An isoleucine on one of the target's helices lay at the heart of the binding site, where side chains from the binder's second and third helices converged. The target was a bacterial DUF4365 domain-containing protein, possibly a single domain of it, and the binder was a helical miniprotein of 63 residues. Every structure and outcome described here was predicted by computation, and none came from an assay.

Target sequence: MIDFIKSELKTFDLELTSKQNGREGVDFLIGDNQLYLKSIDLDTTQRSIKIAKQDLGELRDKLFVALILIIDKEPKVVYLIPSKNLSQSDSNIFIENNVSLMPSLSNWEIKVSSNTIQELIKYALENMTDKLKS

Starting binder sequence: MTREEAEAAIRERYPDPEIAERELRIFRFLYYLAIHLDVLRHFNPDNPEIVDGYAERSLRRLR

Predicted starting complex, target first:
């Protein structure tokens, strides 16, 4: 996973670095931007991912979810999703799940399905590089 | 052939940097389009019209 995203970023003259005191394999930096790395294996029946709200903390301009799609056992594409987009109301892609009886289980959900995939392509790395270079 | 190898071949074929950059932009557009079509095919294995429609709309943007 990490070698794939490093290689894709290098095409755009961007460097992925580890975050000091970050979670190994999860927390990275591109300049001032923080990335939360997540993958989804589309060779399975999985068609959404969930990220605990406590794992992301406050949604902010310099925080992105880097979502890697795995197809045929290979990483295929990276979507860079601004964390602030996760809280969009009325989205069929980004779902907020609040678990009132167990708030530590509350999460941000990203649907990766036939109904959402065309909109998700807009977050492909080649479309998002300008947001990382500011 | 890798994307890097294909881009190097384009630079070698077109010594004029303005022509080479235009050809590289076209190649990169088509390279990423092919990836997106593969992703769409994964979600729409029985519906080639969805993939073909996306390709058709995307290719119009080259004009």
């Amino acid at each position: 996973m990490i070698d794939f995203i490093k290689s894709e970023l290098k095409t755009f003259d961007l460097e992925l670095t580890s975050k000091q005191n970050g979670r190994e394999g999860v927390d990275f930096l591109i300049g001032d931007n923080q990335l939360y790395l997540k993958s989804i294996d589309l060779d399975t029946t999985q068609r959404s991912i969930k990220i605990a709200k406590q794992d992301l903390g406050e949604l902010r301009d310099k925080l992105f979810v880097a979502l890697i799609l795995i197809i045929d056992k290979e990483p295929k594409v990276v979507y860079l999703i601004p964390s602030k987009n996760l809280s969009q109301s009325d989205s069929n892609i980004f779902i907020e799940n609040n678990v009132s009886l167990m708030p530590s289980l509350s999460n941000w959900e990203i649907k990766v399905s036939s109904n959402t995939i065309q909109e998700l392509i807009k977050y492909a790395l080649e479309n998002m590089t300008d947001k990382l270079k500011s | 052939m890798t994307r890097e190898e294909a881009e190097a071949a384009i630079r070698e074929r077109y010594p004029d940097p303005e022509i080479a950059e235009r050809e590289l932009r076209i190649f990169r557009f088509l390279y990423y389009l092919a990836i997106h079509l593969d992703v769409l095919r994964h979600f729409n294995p029985d519906n080639p019209e969805i993939v073909d429609g996306y390709a058709e709309r995307s290719l119009r943007r080259l004009r």

In the starting model, the binder's second helix made most of the contacts, running from the target's Phe12 and Glu126, past the central Ile121, to the loops bearing its Leu42 and Ser114. Each mutant was built on the best design so far and compared with it. All mutations refer to the binder.

## Mutant 1: R57K

Should R57K be adopted, the target was predicted to be held about as tightly as before. Arg57, on the binder's third helix, had only grazed the target's Gln118, and the shorter lysine made no lasting contact. Little appeared to be at stake at this position, and the starting design was retained.

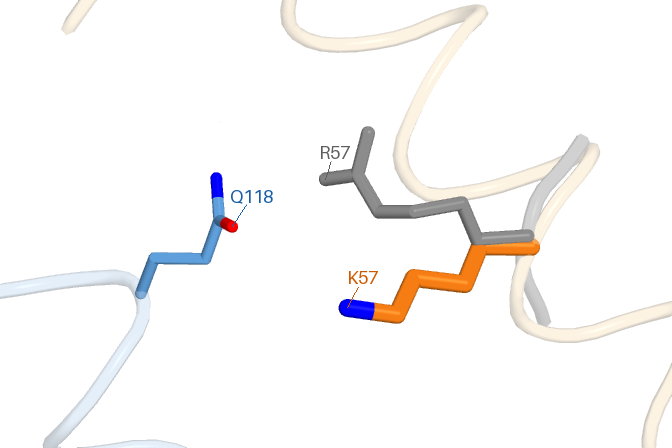
R57K beside the target's Gln118, with the old side chain in gray, the new one in orange and the target in blue. Each close-up shows one of several predicted models, with close polar atoms joined by dashes; the text goes by what most predictions agree on, which may be fewer bonds.

## Mutant 2: Y32W, H36L and Y54K

Introducing Y32W, H36L and Y54K together greatly decreased the predicted affinity. The binder's Tyr32 had rested against the target's Phe12 and Glu126, His36 had hydrogen-bonded to Glu126, and both His36 and Tyr54 had leaned on the target's Ile121. The mutant could not be placed reliably on the target, and the loss could not be assigned to any one mutation.

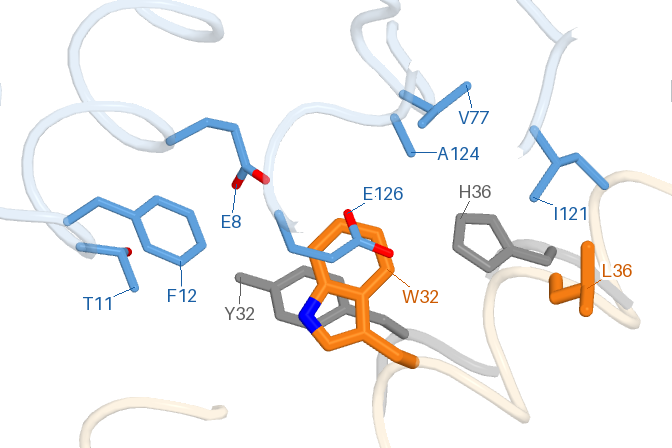
Y32W and H36L laid onto the earlier design's pose, near the target's Phe12, Ile121 and Glu126.

## Mutant 3: H42R

For H42R, the calculation registered essentially no change from the best design so far. The binder's His42, late in the second helix, had packed against the target's Leu42 and Ile71 and hydrogen-bonded to the Leu42 backbone. Arginine kept that bond and the Ile71 contact, and formed salt bridges with the target's Asp43 and Asp72. However, packing against Leu42 was lost, as was the salt bridge between the binder's Asp38 and the target's Lys76. Gains and losses may have cancelled, and histidine stayed.

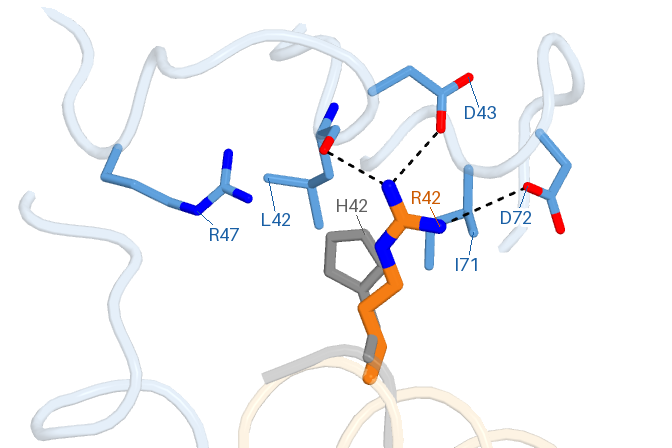
H42R among the target's Leu42, Asp43, Ile71 and Asp72.

## Mutant 4: F43P

Modelling placed F43P far below the best design so far. The binder's Phe43, at the end of the second helix, had nestled among the target's Leu42, Arg47, Val112, Ser113, Ser114 and Ile117. With proline, no convincing binding mode emerged. Proline lacks the reach of a phenyl ring and can distort a helix, and either property could have contributed.

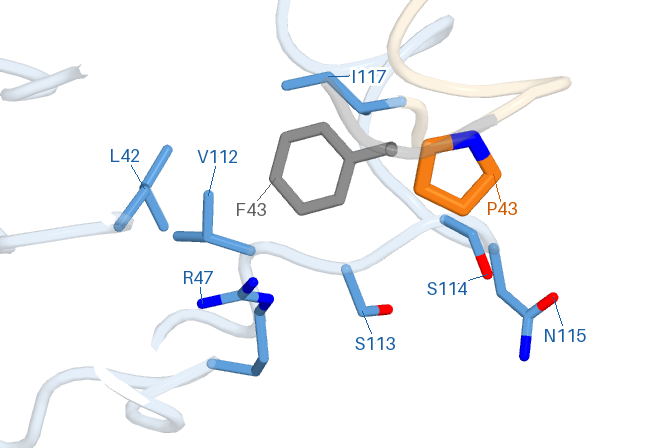
F43P laid onto the earlier design's pose, near the target's Leu42, Val112, Ser114 and Ile117.

## Mutant 5: H36M, F43K and I50R

The combination of H36M, F43K and I50R was predicted to be strongly unfavorable. Methionine replaced the binder histidine that bonded to the target's Glu126, and arginine replaced a third-helix isoleucine that just reached the target's Gln118. Lysine put a positive charge where the Phe43 ring had been, close to the target's Arg47. That change was a plausible culprit, but it was not isolated, and the complex was too uncertain to reveal new contacts.

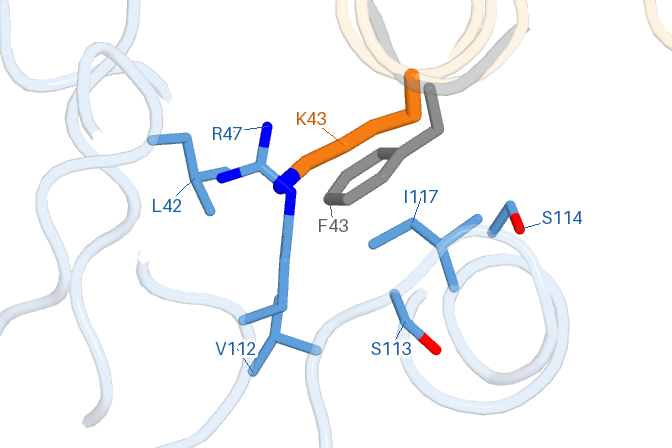
F43K laid onto the earlier design's pose, near the target's Leu42, Arg47 and Ile117.

## Mutant 6: R3I, Y32F and Y54R

Were R3I, Y32F and Y54R adopted, the target was expected to be held much more weakly. Isoleucine could not make the hydrogen bond from the binder's Arg3 to the target's Thr11, phenylalanine lacked the hydroxyl of Tyr32, and arginine brought a charge to the position facing the target's Ile121. No dependable arrangement was found, leaving the individual effects unresolved.

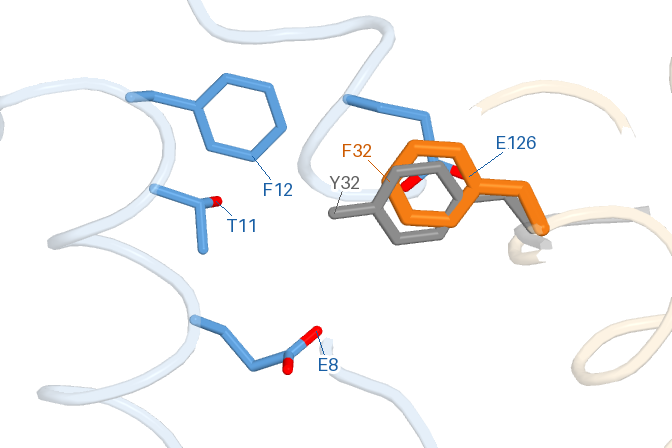
Y32F near the target's Glu8, Thr11, Phe12 and Glu126.

## Mutant 7: E4H

Introducing E4H left the predicted affinity about the same. Glu4, on the binder's first helix, had made no persistent contact, and histidine only brushed the target's Thr11. The neighboring Arg3 lost its hydrogen bond to that threonine, which suggested that the bond was dispensable. The mutation was not kept.

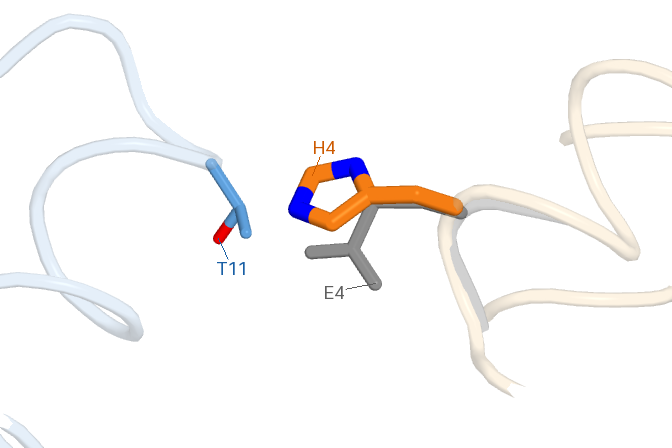
E4H beside the target's Thr11.

## Mutant 8: D38E, N44L and R63Q

Together, D38E, N44L and R63Q gave a computed improvement on the best design so far. The binder's Glu38 preserved the packing and salt bridge that aspartate had made with the target's Lys76. In the binder's loops, Leu44 skimmed the target's Ser114 as asparagine had, and position 63 stayed clear of the interface. Elsewhere, the binder's Leu40 gained contact with the target's Ile117, while Ile35 lost contact with the target's Val77. The longer glutamate may have reached the lysine more comfortably, but the contacts gave no clear explanation and no mutation could be credited alone. All three were carried forward.

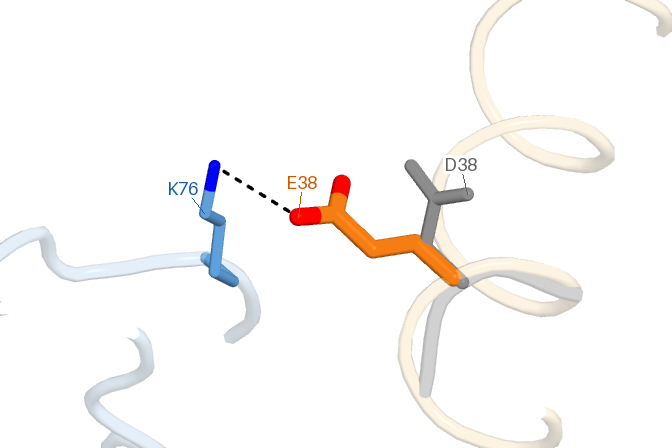
D38E beside the target's Lys76.

## Mutant 9: R3L, E38L and F43W

The prediction put R3L, E38L and F43W, taken together, far beneath the best design so far. The leucines removed the groups that had bonded to the target's Thr11 and Lys76, while tryptophan demanded more room than the binder's Phe43 between the target's Leu42 and Ile117. Crowding, the missing salt bridge or both may have been responsible, but the mutant yielded no credible complex with which to distinguish them.

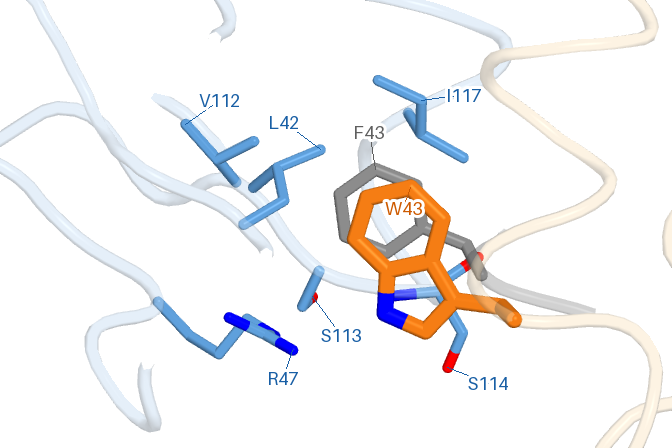
F43W near the target's Leu42, Val112, Ser114 and Ile117.

## Mutant 10: E4Q, Y32M and L40F

E4Q, Y32M and L40F jointly proved highly unfavorable to modelled binding. The binder's Met32 kept contact with the target's Glu126 but not Phe12, and Phe40 lay against the target's Ile117 and Gln118, abandoning Ile121. Gln4 moved from a faint contact with the target's Ser7 to pack against Lys10. The binder's Arg3 traded its bond to the target's Thr11 for a salt bridge with Glu126, which His36 no longer hydrogen-bonded. Poorer packing across the site was possible, although these shifts identified no single cause.

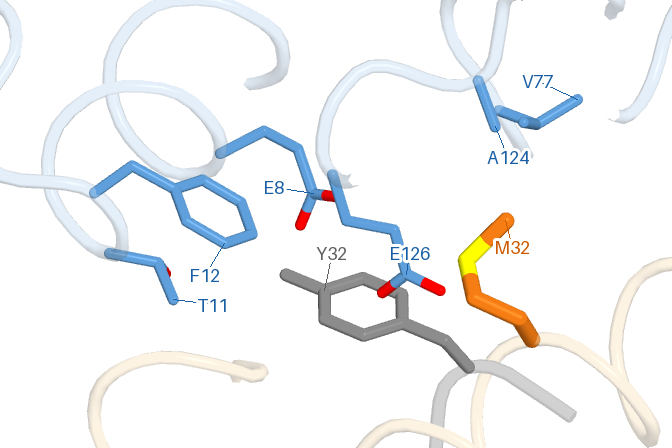
Y32M near the target's Phe12, Ala124 and Glu126.

## Mutant 11: R3E, Y32R and H42R

Should R3E, Y32R and H42R be adopted, the modelled hold on the target would be roughly as tight. The binder's Arg32 packed against the target's Phe12 and Glu126 as tyrosine had, showing that a ring was not obligatory in this setting. Arg42 again paired with the target's Asp43 and Asp72, but approached the like-charged Arg47. Glu3 gave up the target's Thr11 and sat near its similarly negative Glu8. Attraction and repulsion may have balanced, and the mutations were set aside.

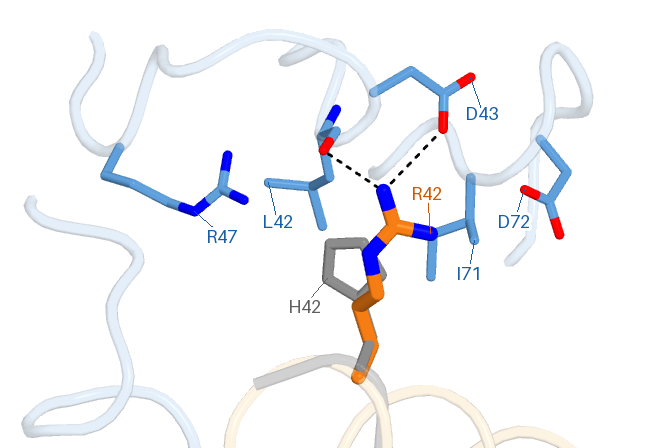
H42R among the target's Leu42, Asp43, Arg47 and Asp72.

## Mutant 12: Y32W

Introducing Y32W alone sharply decreased the predicted affinity. Tryptophan still lay against the target's Glu126 but lost the contact that the binder's Tyr32 had made with the target's Phe12. Its broad, rigid indole probably fitted poorly in a space that had accommodated tyrosine and the flexible arginine. This mutation might therefore have sufficed to cause the loss in mutant 2.

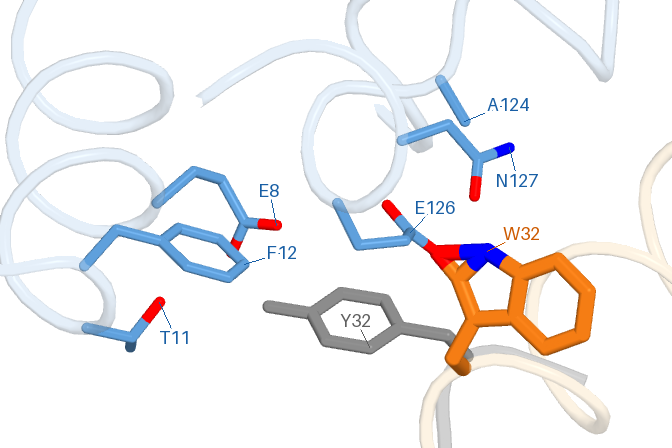
Y32W near the target's Phe12, Glu126 and Asn127.

## Mutant 13: Y32L, V39I and Y54F

For Y32L, V39I and Y54F, the computed result was little different from the best design so far. The binder's Leu32 also left the target's Phe12, but settled against Ile121, Ala124 and Glu126. Ile39 kept valine's contact with the target's Ile117, and Phe54 exchanged a light touch on Ile121 for packing against Gln118. The binder's His36 lost its bond to the target's Glu126, which paired with Arg3 instead. Neither that bond nor the Phe12 contact thus seemed indispensable, perhaps because other contacts compensated. None of these mutations was retained.

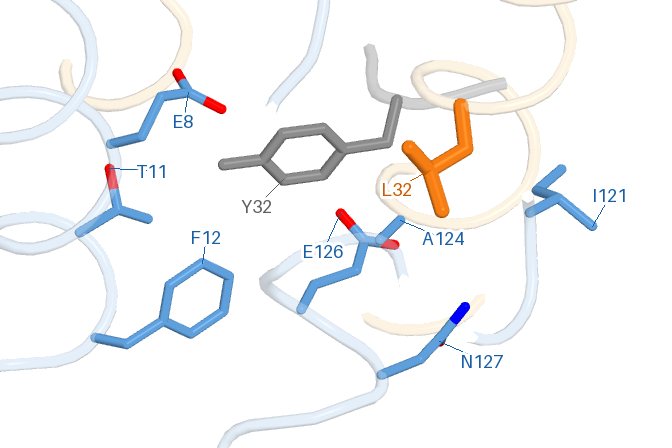
Y32L near the target's Phe12, Ile121, Ala124 and Glu126.

## Mutant 14: H42F

Modelling placed H42F above the best design so far. Phenylalanine gave up the hydrogen bond from the binder's His42 to the backbone of the target's Leu42, but kept the packing against Leu42 and Ile71 and extended it to Arg47. Since arginine had brought salt bridges here without a net gain, this patch appeared to reward nonpolar contact more than polar bonding. H42F was carried forward.

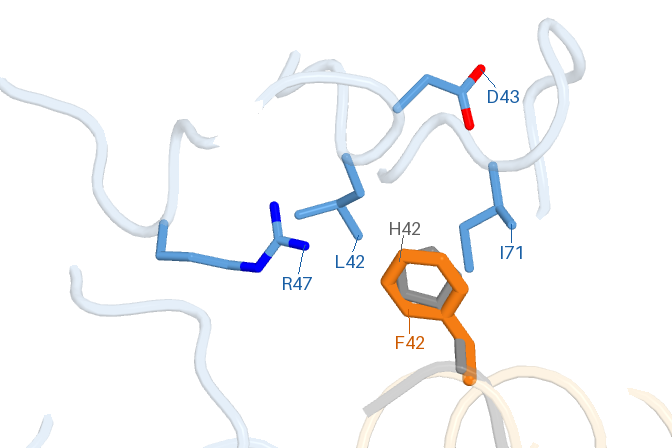
H42F among the target's Leu42, Arg47 and Ile71.

## Mutant 15: F43N

F43N was computed to be severely unfavorable. A small polar amide replaced the binder ring that had lain among the target's Leu42, Val112, Ser113, Ser114 and Ile117, and the binder no longer had a well-defined position. As asparagine constrains the backbone far less than proline, the similar outcomes pointed to loss of the ring's packing as the common cause.

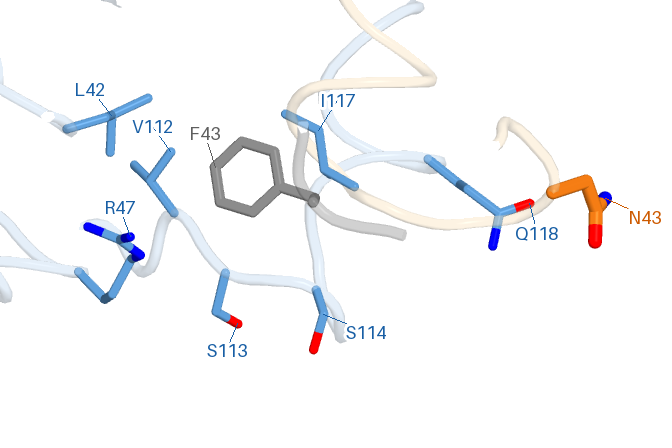
F43N laid onto the earlier design's pose, near the target's Leu42, Val112, Ser114 and Ile117.

## Mutant 16: I50L

With I50L adopted, the target was expected to be held about equally tightly. Both isomers made only glancing contact with the target's Gln118 from the binder's third helix, so moving the branch point evidently mattered little. Isoleucine remained.

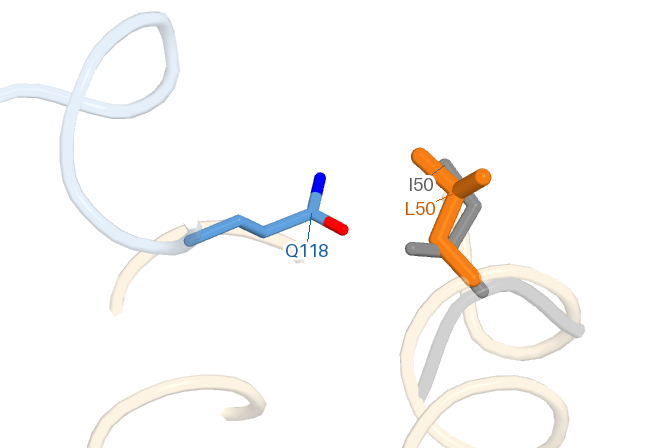
I50L beside the target's Gln118.

## Mutant 17: L40V

Introducing L40V decreased the predicted affinity. From the second helix, the binder's Leu40 had spanned the target's Ile117, Gln118 and Ile121, whereas valine scarcely reached Ile121. New contacts elsewhere, including that of the binder's Arg28 with the target's Thr11, did not make up the difference. Valine was probably too short to cover this largely hydrophobic surface, and leucine was kept.

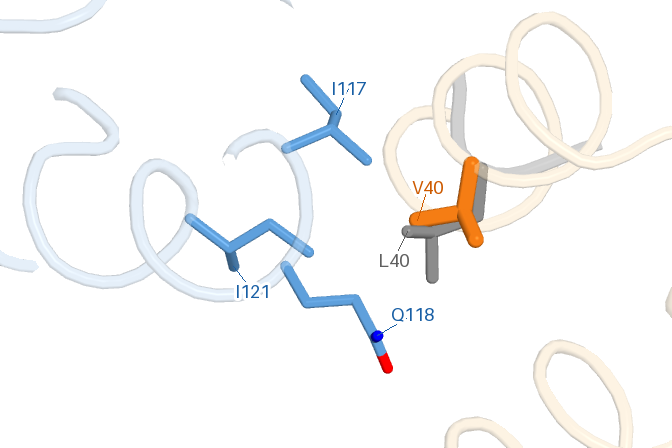
L40V facing the target's Ile117, Gln118 and Ile121.

## Mutant 18: Y32F, I50H and Y54Q

For Y32F, I50H and Y54Q, the calculation showed a large regression from the best design so far. The binder lost the hydroxyl of Tyr32 and gained polar side chains facing the target's Gln118 and Ile121, and no trustworthy complex resulted. Lysine, arginine and glutamine at position 54 had each now accompanied a large loss, whereas phenylalanine had not. This hinted at a need for a ring there, but each of those losses had also involved Y32W or Y32F.

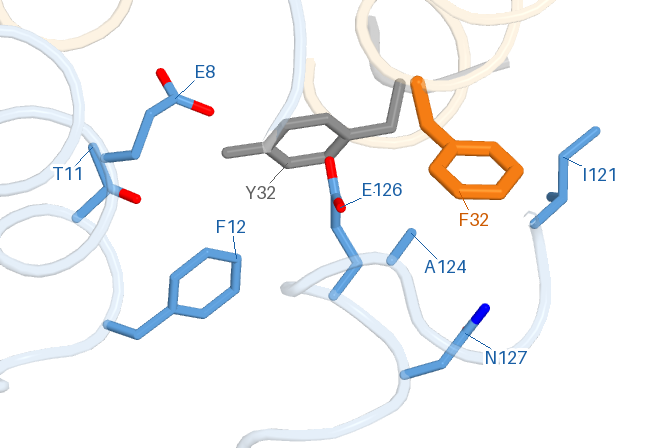
Y32F near the target's Glu8, Phe12, Ile121 and Glu126.

## Mutant 19: R3K

The prediction ranked R3K above the best design so far. Like arginine, the binder's Lys3 hydrogen-bonded to the target's Thr11, and it added a salt bridge with Glu8. The binder's Arg28 also came to rest against Thr11. Lysine's shorter side chain may have positioned its charge better for serving both target residues, although the earlier tolerance of glutamate suggested that this pairing was helpful rather than essential. R3K was kept.

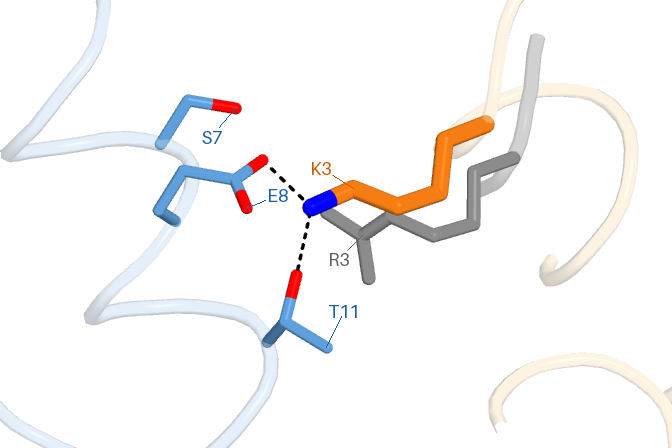
R3K beside the target's Ser7, Glu8 and Thr11.

## The final design

The best design overall was mutant 19, carrying R3K, D38E, H42F, N44L and R63Q. It was predicted to bind far better than the starting design, and its interface was modelled with confidence.

Final binder sequence: MTKEEAEAAIRERYPDPEIAERELRIFRFLYYLAIHLEVLRFFLPDNPEIVDGYAERSLRRLQ

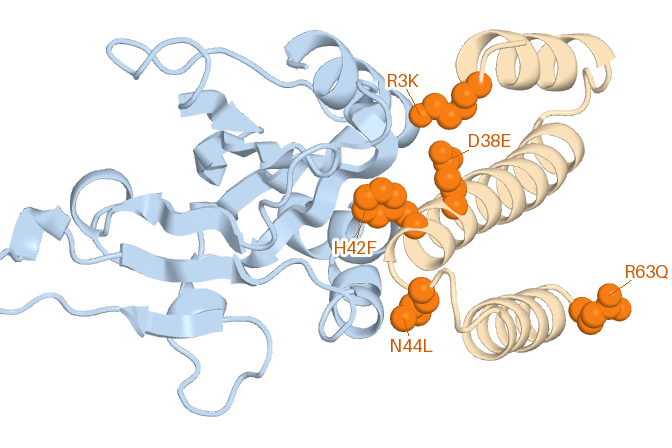
The final complex, with the target in pale blue, the binder in pale orange and the side chains that differ from the start as orange spheres.

The predictions favored a binder whose second helix presented well-fitted hydrophobic side chains. Phe43 appeared the most demanding, occupying the space bounded by the target's Leu42, Val112 to Ser114 and Ile117, and every mutant that replaced it fared far worse. Beside it, the binder's position 42 did best with phenylalanine against the target's Leu42 and Ile71. Position 40 needed the reach of leucine across the target's Ile117 and Ile121, flanked by the binder's Val39, His36 and, on less direct evidence, an aromatic residue at position 54. Tyrosine suited position 32, near the target's Phe12 and Glu126, although arginine and leucine were tolerated alongside other mutations.

At the margins, the models favored complementary charges, with the binder's Lys3 facing the target's Glu8 and Thr11 and, less certainly, an acidic residue at position 38 facing Lys76. The single substitutions tried at positions 4, 50 and 57 made little difference. The changes that the predictions most clearly argued against were removal of the ring at position 43, enlargement of Tyr32 to tryptophan and shortening of Leu40.